# Shaping a nanobody against a bacterial peroxidase

The target is a bacterial peroxidase, or possibly one domain of it. The binding site is largely helical, with alanines and leucines lying among charged residues, most of them acidic.

Target sequence: MVDALKTDWRSAALDEADAAMLLYAEKLTLTPWEMVEADVIALRDVGFSDAAVLDINQVTSYYAYVNRLADGLGVALEAH

Starting nanobody: EVQLVESGGGLVQAGGSLRLFCAASGFTSDYYVTSWLRQAPGKRREWVALITSLGIIGYADSVKDRFTISRDNAKNTVSLQMNSLKPEDTAIYFCARYELVYDGSSAKLKPYWGQGTQVTVSS

Predicted starting complex, target first:
Amino acid sequence: MVDALKTDWRSAALDEADAAMLLYAEKLTLTPWEMVEADVIALRDVGFSDAAVLDINQVTSYYAYVNRLADGLGVALEAH
Amino acid sequence: EVQLVESGGGLVQAGGSLRLFCAASGFTSDYYVTSWLRQAPGKRREWVALITSLGIIGYADSVKDRFTISRDNAKNTVSLQMNSLKPEDTAIYFCARYELVYDGSSAKLKPYWGQGTQVTVSS
């Protein structure tokens, strides 16, 4: 009983954390000028630590940097 | 009123194919994540695939190379093409959509769920 309930809860929580991270990453990528503190709070609310929030931000920004370099130079990056 | 409606489930023999659809209506957010999840009898619900509003796609390892998720923005529909089906793919498949809802200085992740569609793969 406990293991089955824990398993269902954990699977749902993992999906929510991934969704929150991806929503943050997409907003930061598409409309960075619209970022507000509430966006960070939403990540904390699904259980990301401050270190994890920083990691998400840095990975998102690195990917955006690389894509903008490629787009600006007219080259395709190798699939990572 | 927001609504997600799954369709396309059914009975298929192993090695066969099915295409599931998730039709969304009433949603207004520009940023969302749509996921497919599944739950087999006696097992936990597991994530299958996702697609974001920017078109970022992810797959669970167990379905990679066999399933393809896609989105039709004009029809507001996300679909899951399932090829090379196996008996272990038998489950109720759920469509879920995640959005952020802002309230002043805070935001909350809000999940919306469809009712599910049964996929049964016979050996």
């Amino acid at each position: 009983m406990v293991d089955a309930l824990k398993t269902d809860w954990r699977s749902a929580a993992l999906d929510e954390a991934d969704a929150a991270m991806l929503l943050y990453a997409e907003k930061l990528t598409l409309t960075p000028w619209e970022m507000v503190e509430a966006d960070v709070i939403a990540l904390r609310d699904v259980g990301f630590s401050d270190a994890a929030v920083l990691d998400i931000n840095q990975v998102t920004s690195y990917y955006a940097y690389v894509n903008r370099l490629a787009d600006g130079l007219g080259v395709a990056l190798e699939a990572h | 009123e927001v609504q997600l409606v799954e369709s396309g489930g059914g009975l298929v023999q192993a090695g066969g194919s099915l295409r599931l659809f998730c039709a969304a209506s009433g949603f207004t957010s520009d940023y969302y994540v749509t996921s497919w999840l599944r739950q087999a009898p006696g097992k936990r619900r597991e994530w299958v695939a996702l697609i974001t509003s920017l078109g970022i796609i992810g797959y669970a390892d167990s379905v990679k190379d066999r399933f393809t998720i896609s989105r039709d923005n004009a029809k507001n529909t996300v679909s899951l093409q399932m090829n090379s089906l196996k008996p272990e793919d038998t489950a109720i498949y759920f469509c879920a959509r995640y959005e952020l809802v802002y309230d002043g200085s805070s935001a909350k992740l809000k999940p919306y769920w469809g009712q599910g569609t049964q996929v049964t793969v016979s050996s």

All structures and binding effects here are computed, and none has been measured. Numbering is sequential along each chain, without an antibody scheme. Every swap is in the nanobody, and each mutant is compared with its parent, the best design so far.

## The binding loops along the target's D15 to L30 stretch

We begin with I56→M in CDR2 and Y98→L in CDR3. I56 grazes target E26, while Y98 hydrogen-bonds to target D15 and rests against D15, E16 and A19. When these swaps enter the parent, predicted binding is weakened. No reliable pose emerges. Losing the tyrosine's hydrogen bond may matter, but the two effects cannot be separated.

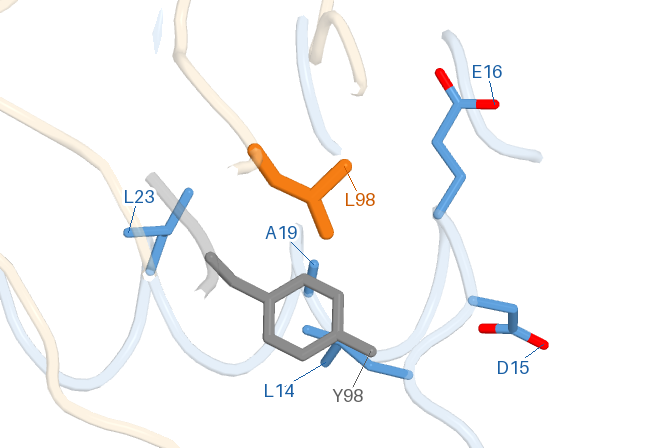
Y98→L near target D15, E16 and A19, with the old side chain gray, the new one orange and target residues blue. Dashes in these pictures mark polar contacts in a single prediction; a bond that most other predictions lack is treated as absent in the text.

Y31→N replaces a CDR1 ring that lies against target E26, K27 and L30 and hydrogen-bonds to target T31. The prediction is a probably worse binder. Its placement is uncertain, but asparagine is plausibly too small and polar to cover this patch.

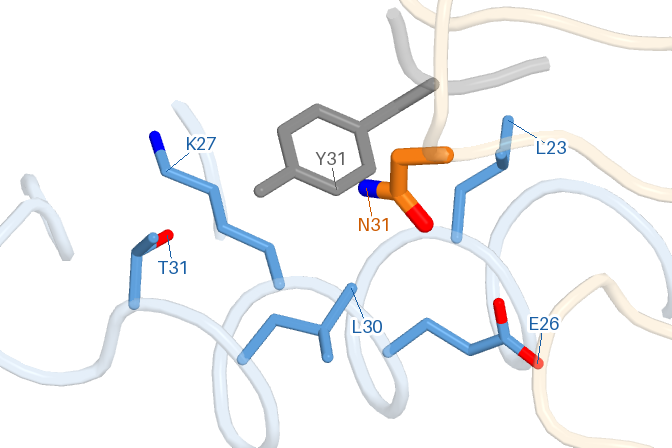
Y31→N beside target E26, K27, L30 and T31.

T52→S removes a methyl group from a CDR2 residue that touches target L22 and E26 and hydrogen-bonds to the latter. Against the parent, modelled binding is stronger, and the swap is kept. Serine retains the hydrogen bond, and binder I56 now settles onto target L22. The smaller residue may let the loop fit more closely.

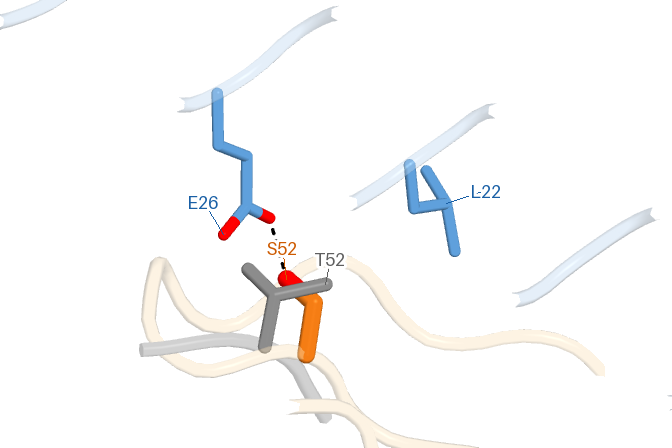
T52→S beside target L22 and E26.

V33→I enlarges a CDR1 side chain nestled against target A19, L22 and L23. For predicted binding, this is strongly detrimental. There is no dependable structure to inspect, but valine probably fills the space already, leaving no room for another carbon.

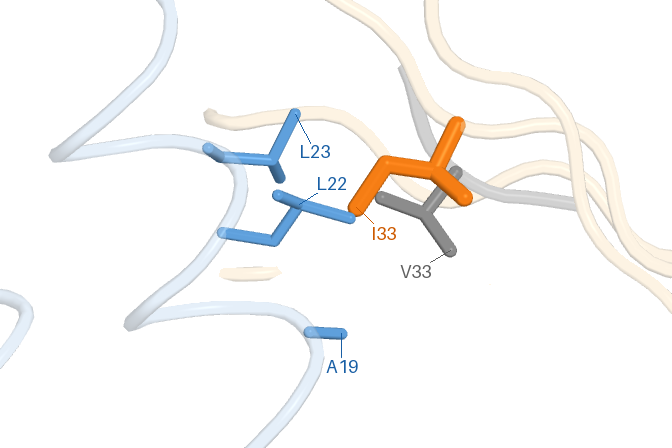
V33→I among target A19, L22 and L23.

S52→G removes the hydroxyl that bonds to target E26. The model suggests that this leaves affinity far lower than before, and it finds no convincing pose. Threonine and serine can both donate a side-chain hydrogen bond to the carboxylate. Glycine cannot, and it may also loosen the loop.

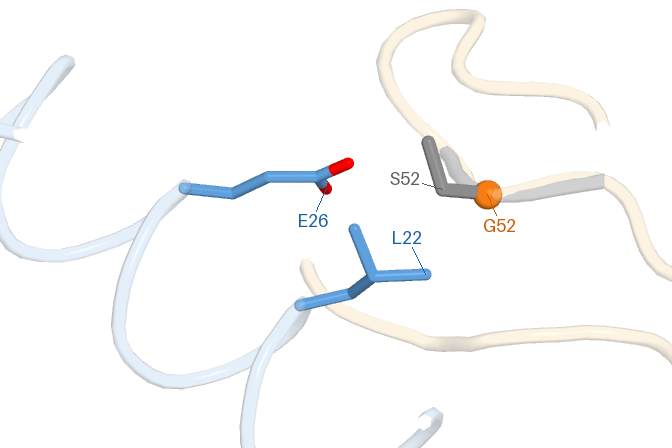
S52→G, overlaid on the parent's pose, near target L22 and E26.

## CDR3 and the surrounding contacts

Y98→D comes with L100→V. Y98 bonds to target D15 and lies along E16 and A19, while L100 touches target L23. With both swaps, the modelled complex seems far more loosely bound, and its geometry is unresolved. Aspartate would likely repel the target's nearby acids, and valine may fall short of its leucine.

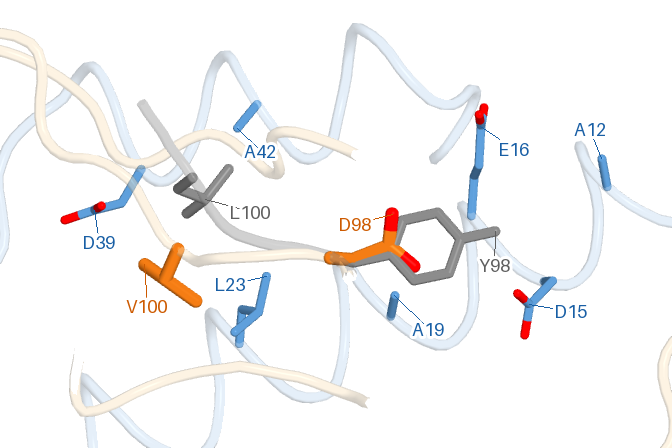
Y98→D and L100→V, overlaid on the parent's pose, near target D15, E16, A19 and L23.

I56→V and A107→G trim residues that rest on target L22 and A38, respectively. Introducing them improves predicted binding, and this mutant becomes the parent. V56 still meets target L22, G107 only brushes target A38, I41 and A42, and framework R44 gains contact with target D8. Glycine may ease the approach of CDR3, although neither swap is tested alone.

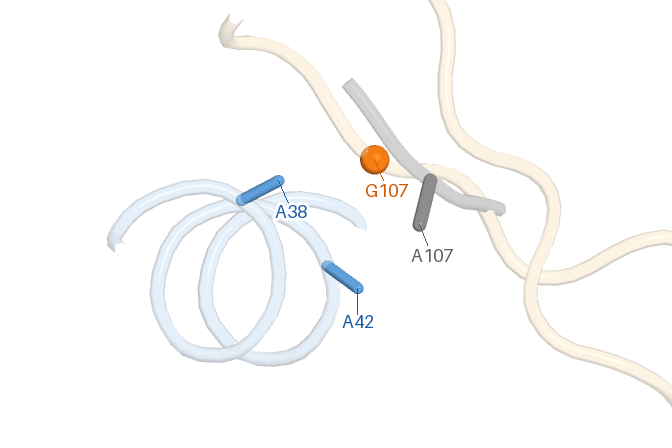
A107→G beside target A38 and A42.

Next are Y31→F and L100→F. Y31 covers target E26, K27 and L30 and bonds to target T31, while L100 in this parent touches target D39 and A42. The result is predicted to be a better binder, so both swaps carry forward. F31 keeps the packing without the hydrogen bond. F100 spans target A20, L23, Y24 and A42, and binder G107 forms a backbone-to-backbone hydrogen bond with that A42, though binder R44 leaves target D8. A plausible reading is that the larger ring at 100 better fills a hydrophobic hollow between helices.

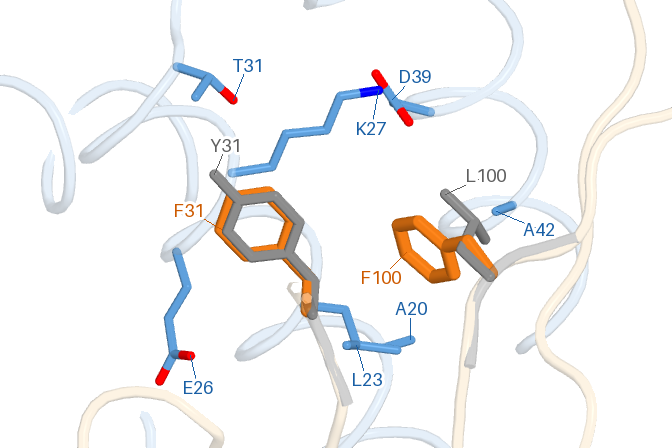
Y31→F and L100→F with target A20, L23, E26, K27, T31 and A42.

Y102→V is paired with G107→V. Y102 hydrogen-bonds to target K27 and D39 and leans on A38 and D39, while G107 makes the backbone bond to target A42. Compared with the parent, computed binding is far weaker, with no trustworthy pose. Valine lacks the tyrosine's reach and hydroxyl, and at 107 its branching may crowd the target helix.

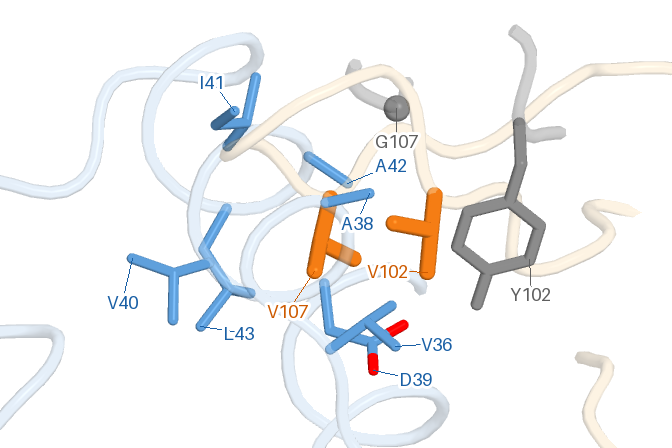
Y102→V and G107→V, overlaid on the parent's pose, near target A38, D39 and A42.

L54→G accompanies F100→Y. In CDR2, L54 rests on target E26 and L30 and bonds to E26 through its backbone, while F100 occupies the hollow. The pair is predicted to be highly detrimental to binding. G54 keeps the backbone bond but loses the packing. Y100 bonds to the backbone of target A20 but leaves target Y24, and binder G107 loses its bond to target A42. Both the missing leucine and a repositioned ring could contribute.

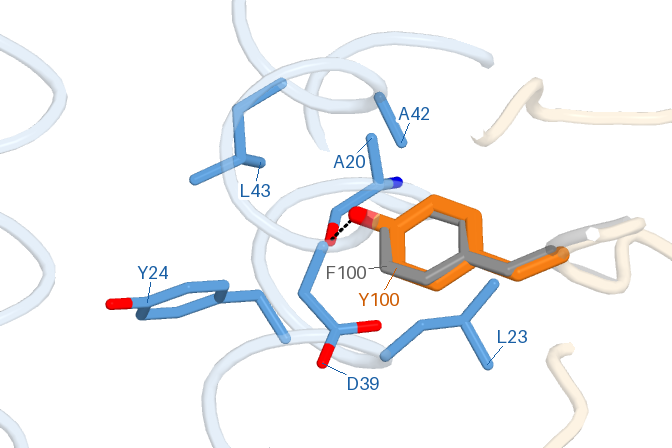
F100→Y among target A20, L23, Y24 and A42.

## The C-terminal side of CDR3

Y102→F removes the hydroxyl that bonds to target K27 and D39, and L109→F enlarges a residue touching target E16, A19, A20 and V46. Together, the model suggests, they leave affinity lower than before. F102 keeps only its packing. F109 adds contact with target L23 and a backbone hydrogen bond to target D45. Binder F100 reaches target L43, while binder L50 loses target L22. The added contacts apparently do not repay the lost ones.

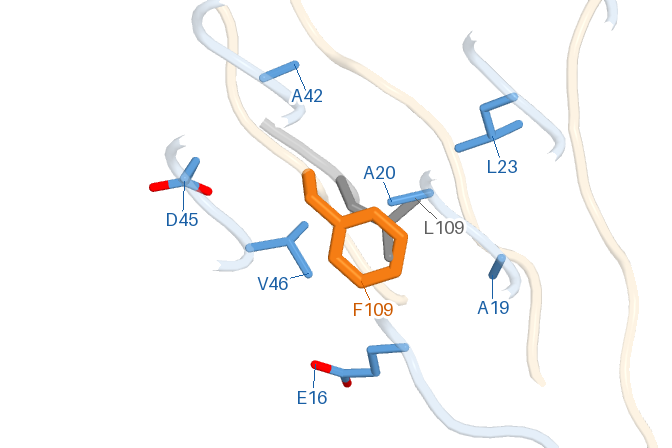
L109→F near target E16, A19, A20, L23, D45 and V46.

S106→T and P111→V alter peripheral positions: S106 skims target A38 and I41, and P111 has no consistent target contact. With these swaps, the predicted complex seems more tightly bound, and both are kept. T106 remains marginal, whereas V111 now lies against target E16. Binder S35 loses a hydrogen bond to target D15, and binder L109 leaves target A19. The new contact or a backbone freed from proline might explain the gain, but threonine could also play a part.

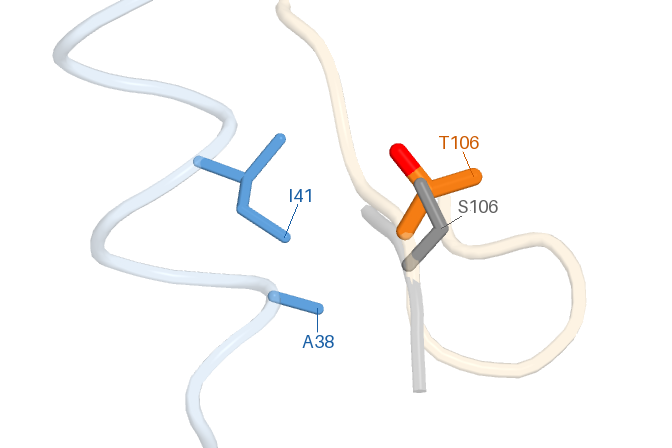
S106→T beside target A38 and I41.

## The hollow around target A20 and A42, and its rim

F100→H changes the ring that touches target A20, L23, Y24 and A42. When it enters the parent, binding is predicted to weaken. Histidine meets the same residues, but binder G107 loses its backbone bond to target A42. This single swap suggests that a smaller, more polar ring suits the hollow less well.

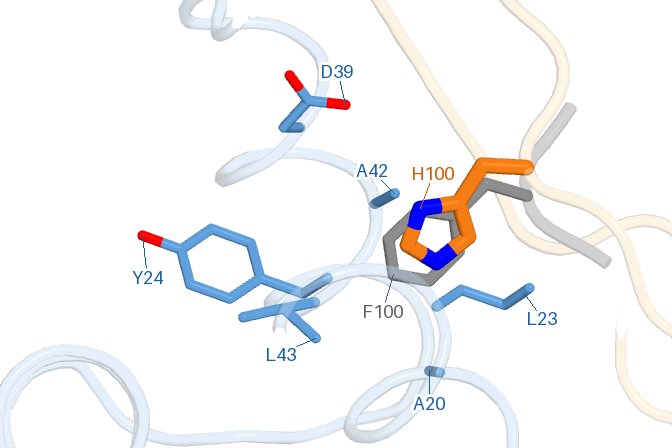
F100→H among target A20, L23, Y24 and A42.

F100→Y now comes with G107→L, altering the ring in the hollow and the glycine bonded to target A42. The prediction points to a much worse binder. Y100 again bonds to the backbone of target A20 and leaves Y24. L107 trades the backbone bond for packing against target A38, D39 and A42. Binder Y102 loses its hold on target K27, A38 and D39, although binder S35 and W47 gain hydrogen bonds to target D15. The bulky leucine may be displacing Y102.

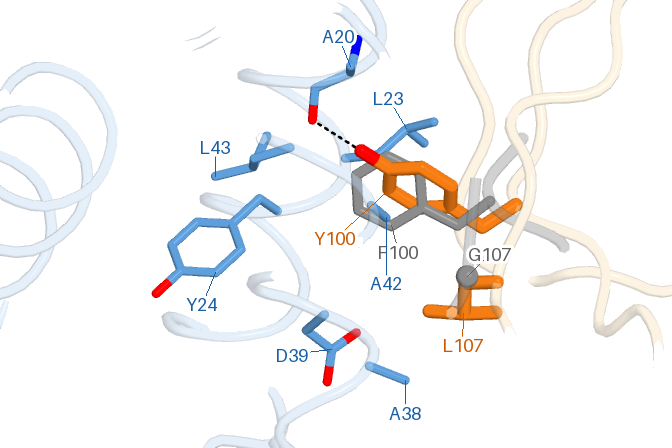
F100→Y and G107→L with target A20, Y24, A38, D39 and A42.

Y102→T and G107→A replace the tyrosine bonded to target K27 and D39 and the glycine bonded to target A42. Relative to the parent, expected binding is far weaker. T102 makes no lasting target contact, A107 touches target A38 without the backbone bond, and binder L109 loses target A20. Earlier parents tolerate alanine at 107, so the missing tyrosine may be the larger cost.

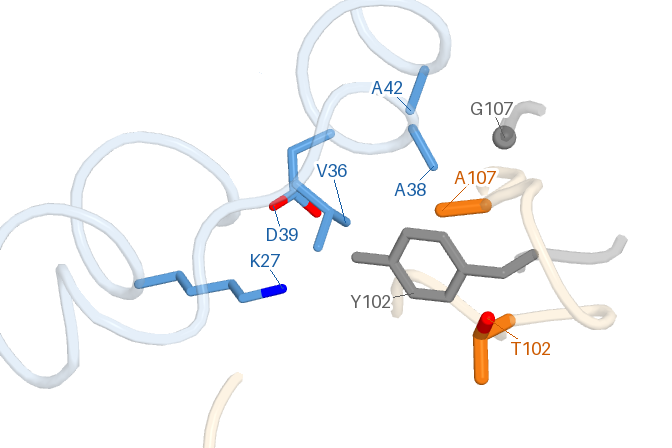
Y102→T and G107→A near target K27, A38, D39 and A42.

Y98→H and F100→E change the ring bonded to target D15 and the ring filling the hollow. For modelled binding, the combination is severely detrimental, and no clear pose results. Burying glutamate among hydrophobic residues near target D39 is likely costly, and histidine may not reach target D15.

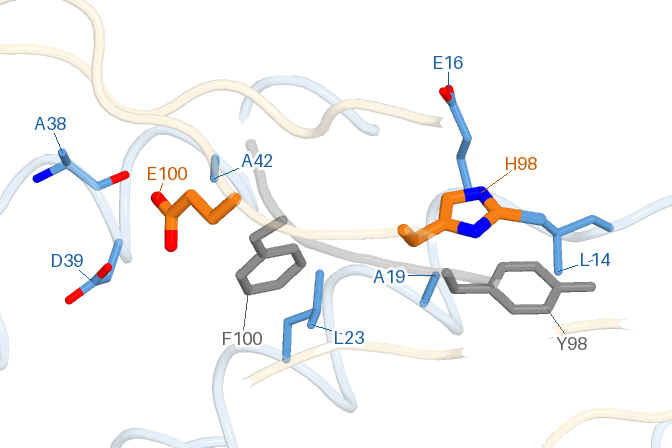
Y98→H and F100→E near target E16, A19, L23, D39 and A42.

## The whole interface

The best design carries Y31→F, T52→S, I56→V, L100→F, S106→T, A107→G and P111→V. It is predicted to bind far better than the start, with a confidently modelled interface.

Final nanobody: EVQLVESGGGLVQAGGSLRLFCAASGFTSDFYVTSWLRQAPGKRREWVALISSLGVIGYADSVKDRFTISRDNAKNTVSLQMNSLKPEDTAIYFCARYEFVYDGSTGKLKVYWGQGTQVTVSS

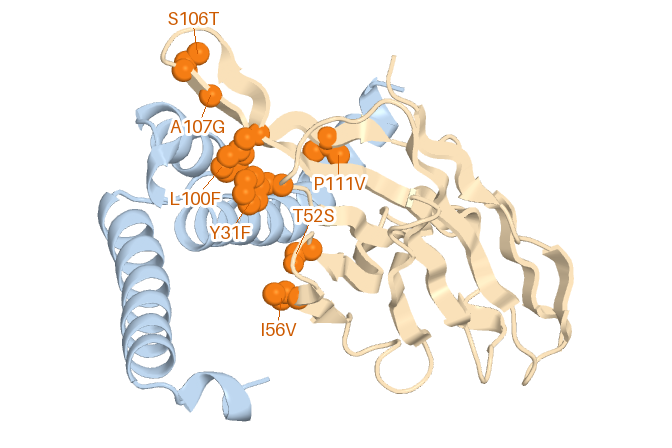
The final complex, with the target pale blue, the binder pale orange and side chains that differ from the start as orange spheres.

In CDR1 and CDR2, the predictions favor closely fitted hydrophobic side chains: an aromatic ring at 31 and leucine at 54 over target L30, and valines at 33 and 56 against target L22. Serine at 52 supplies a compact hydroxyl for target E26, alongside binder S53.

In CDR3, they favor tyrosines at 98 and 102, whose hydroxyls reach the target's charged D15, K27 and D39. Phenylalanine at 100 fills the hollow, glycine at 107 lets the backbone meet target A42, and aliphatic residues at 109 and 111 cover target E16.

Single swaps argue against asparagine at 31, extra bulk at 33, losing the hydroxyl at 52 and histidine at 100. Paired swaps warn, less decisively, against other polar residues at 100, bulky ones at 107 and replacing either contacting CDR3 tyrosine.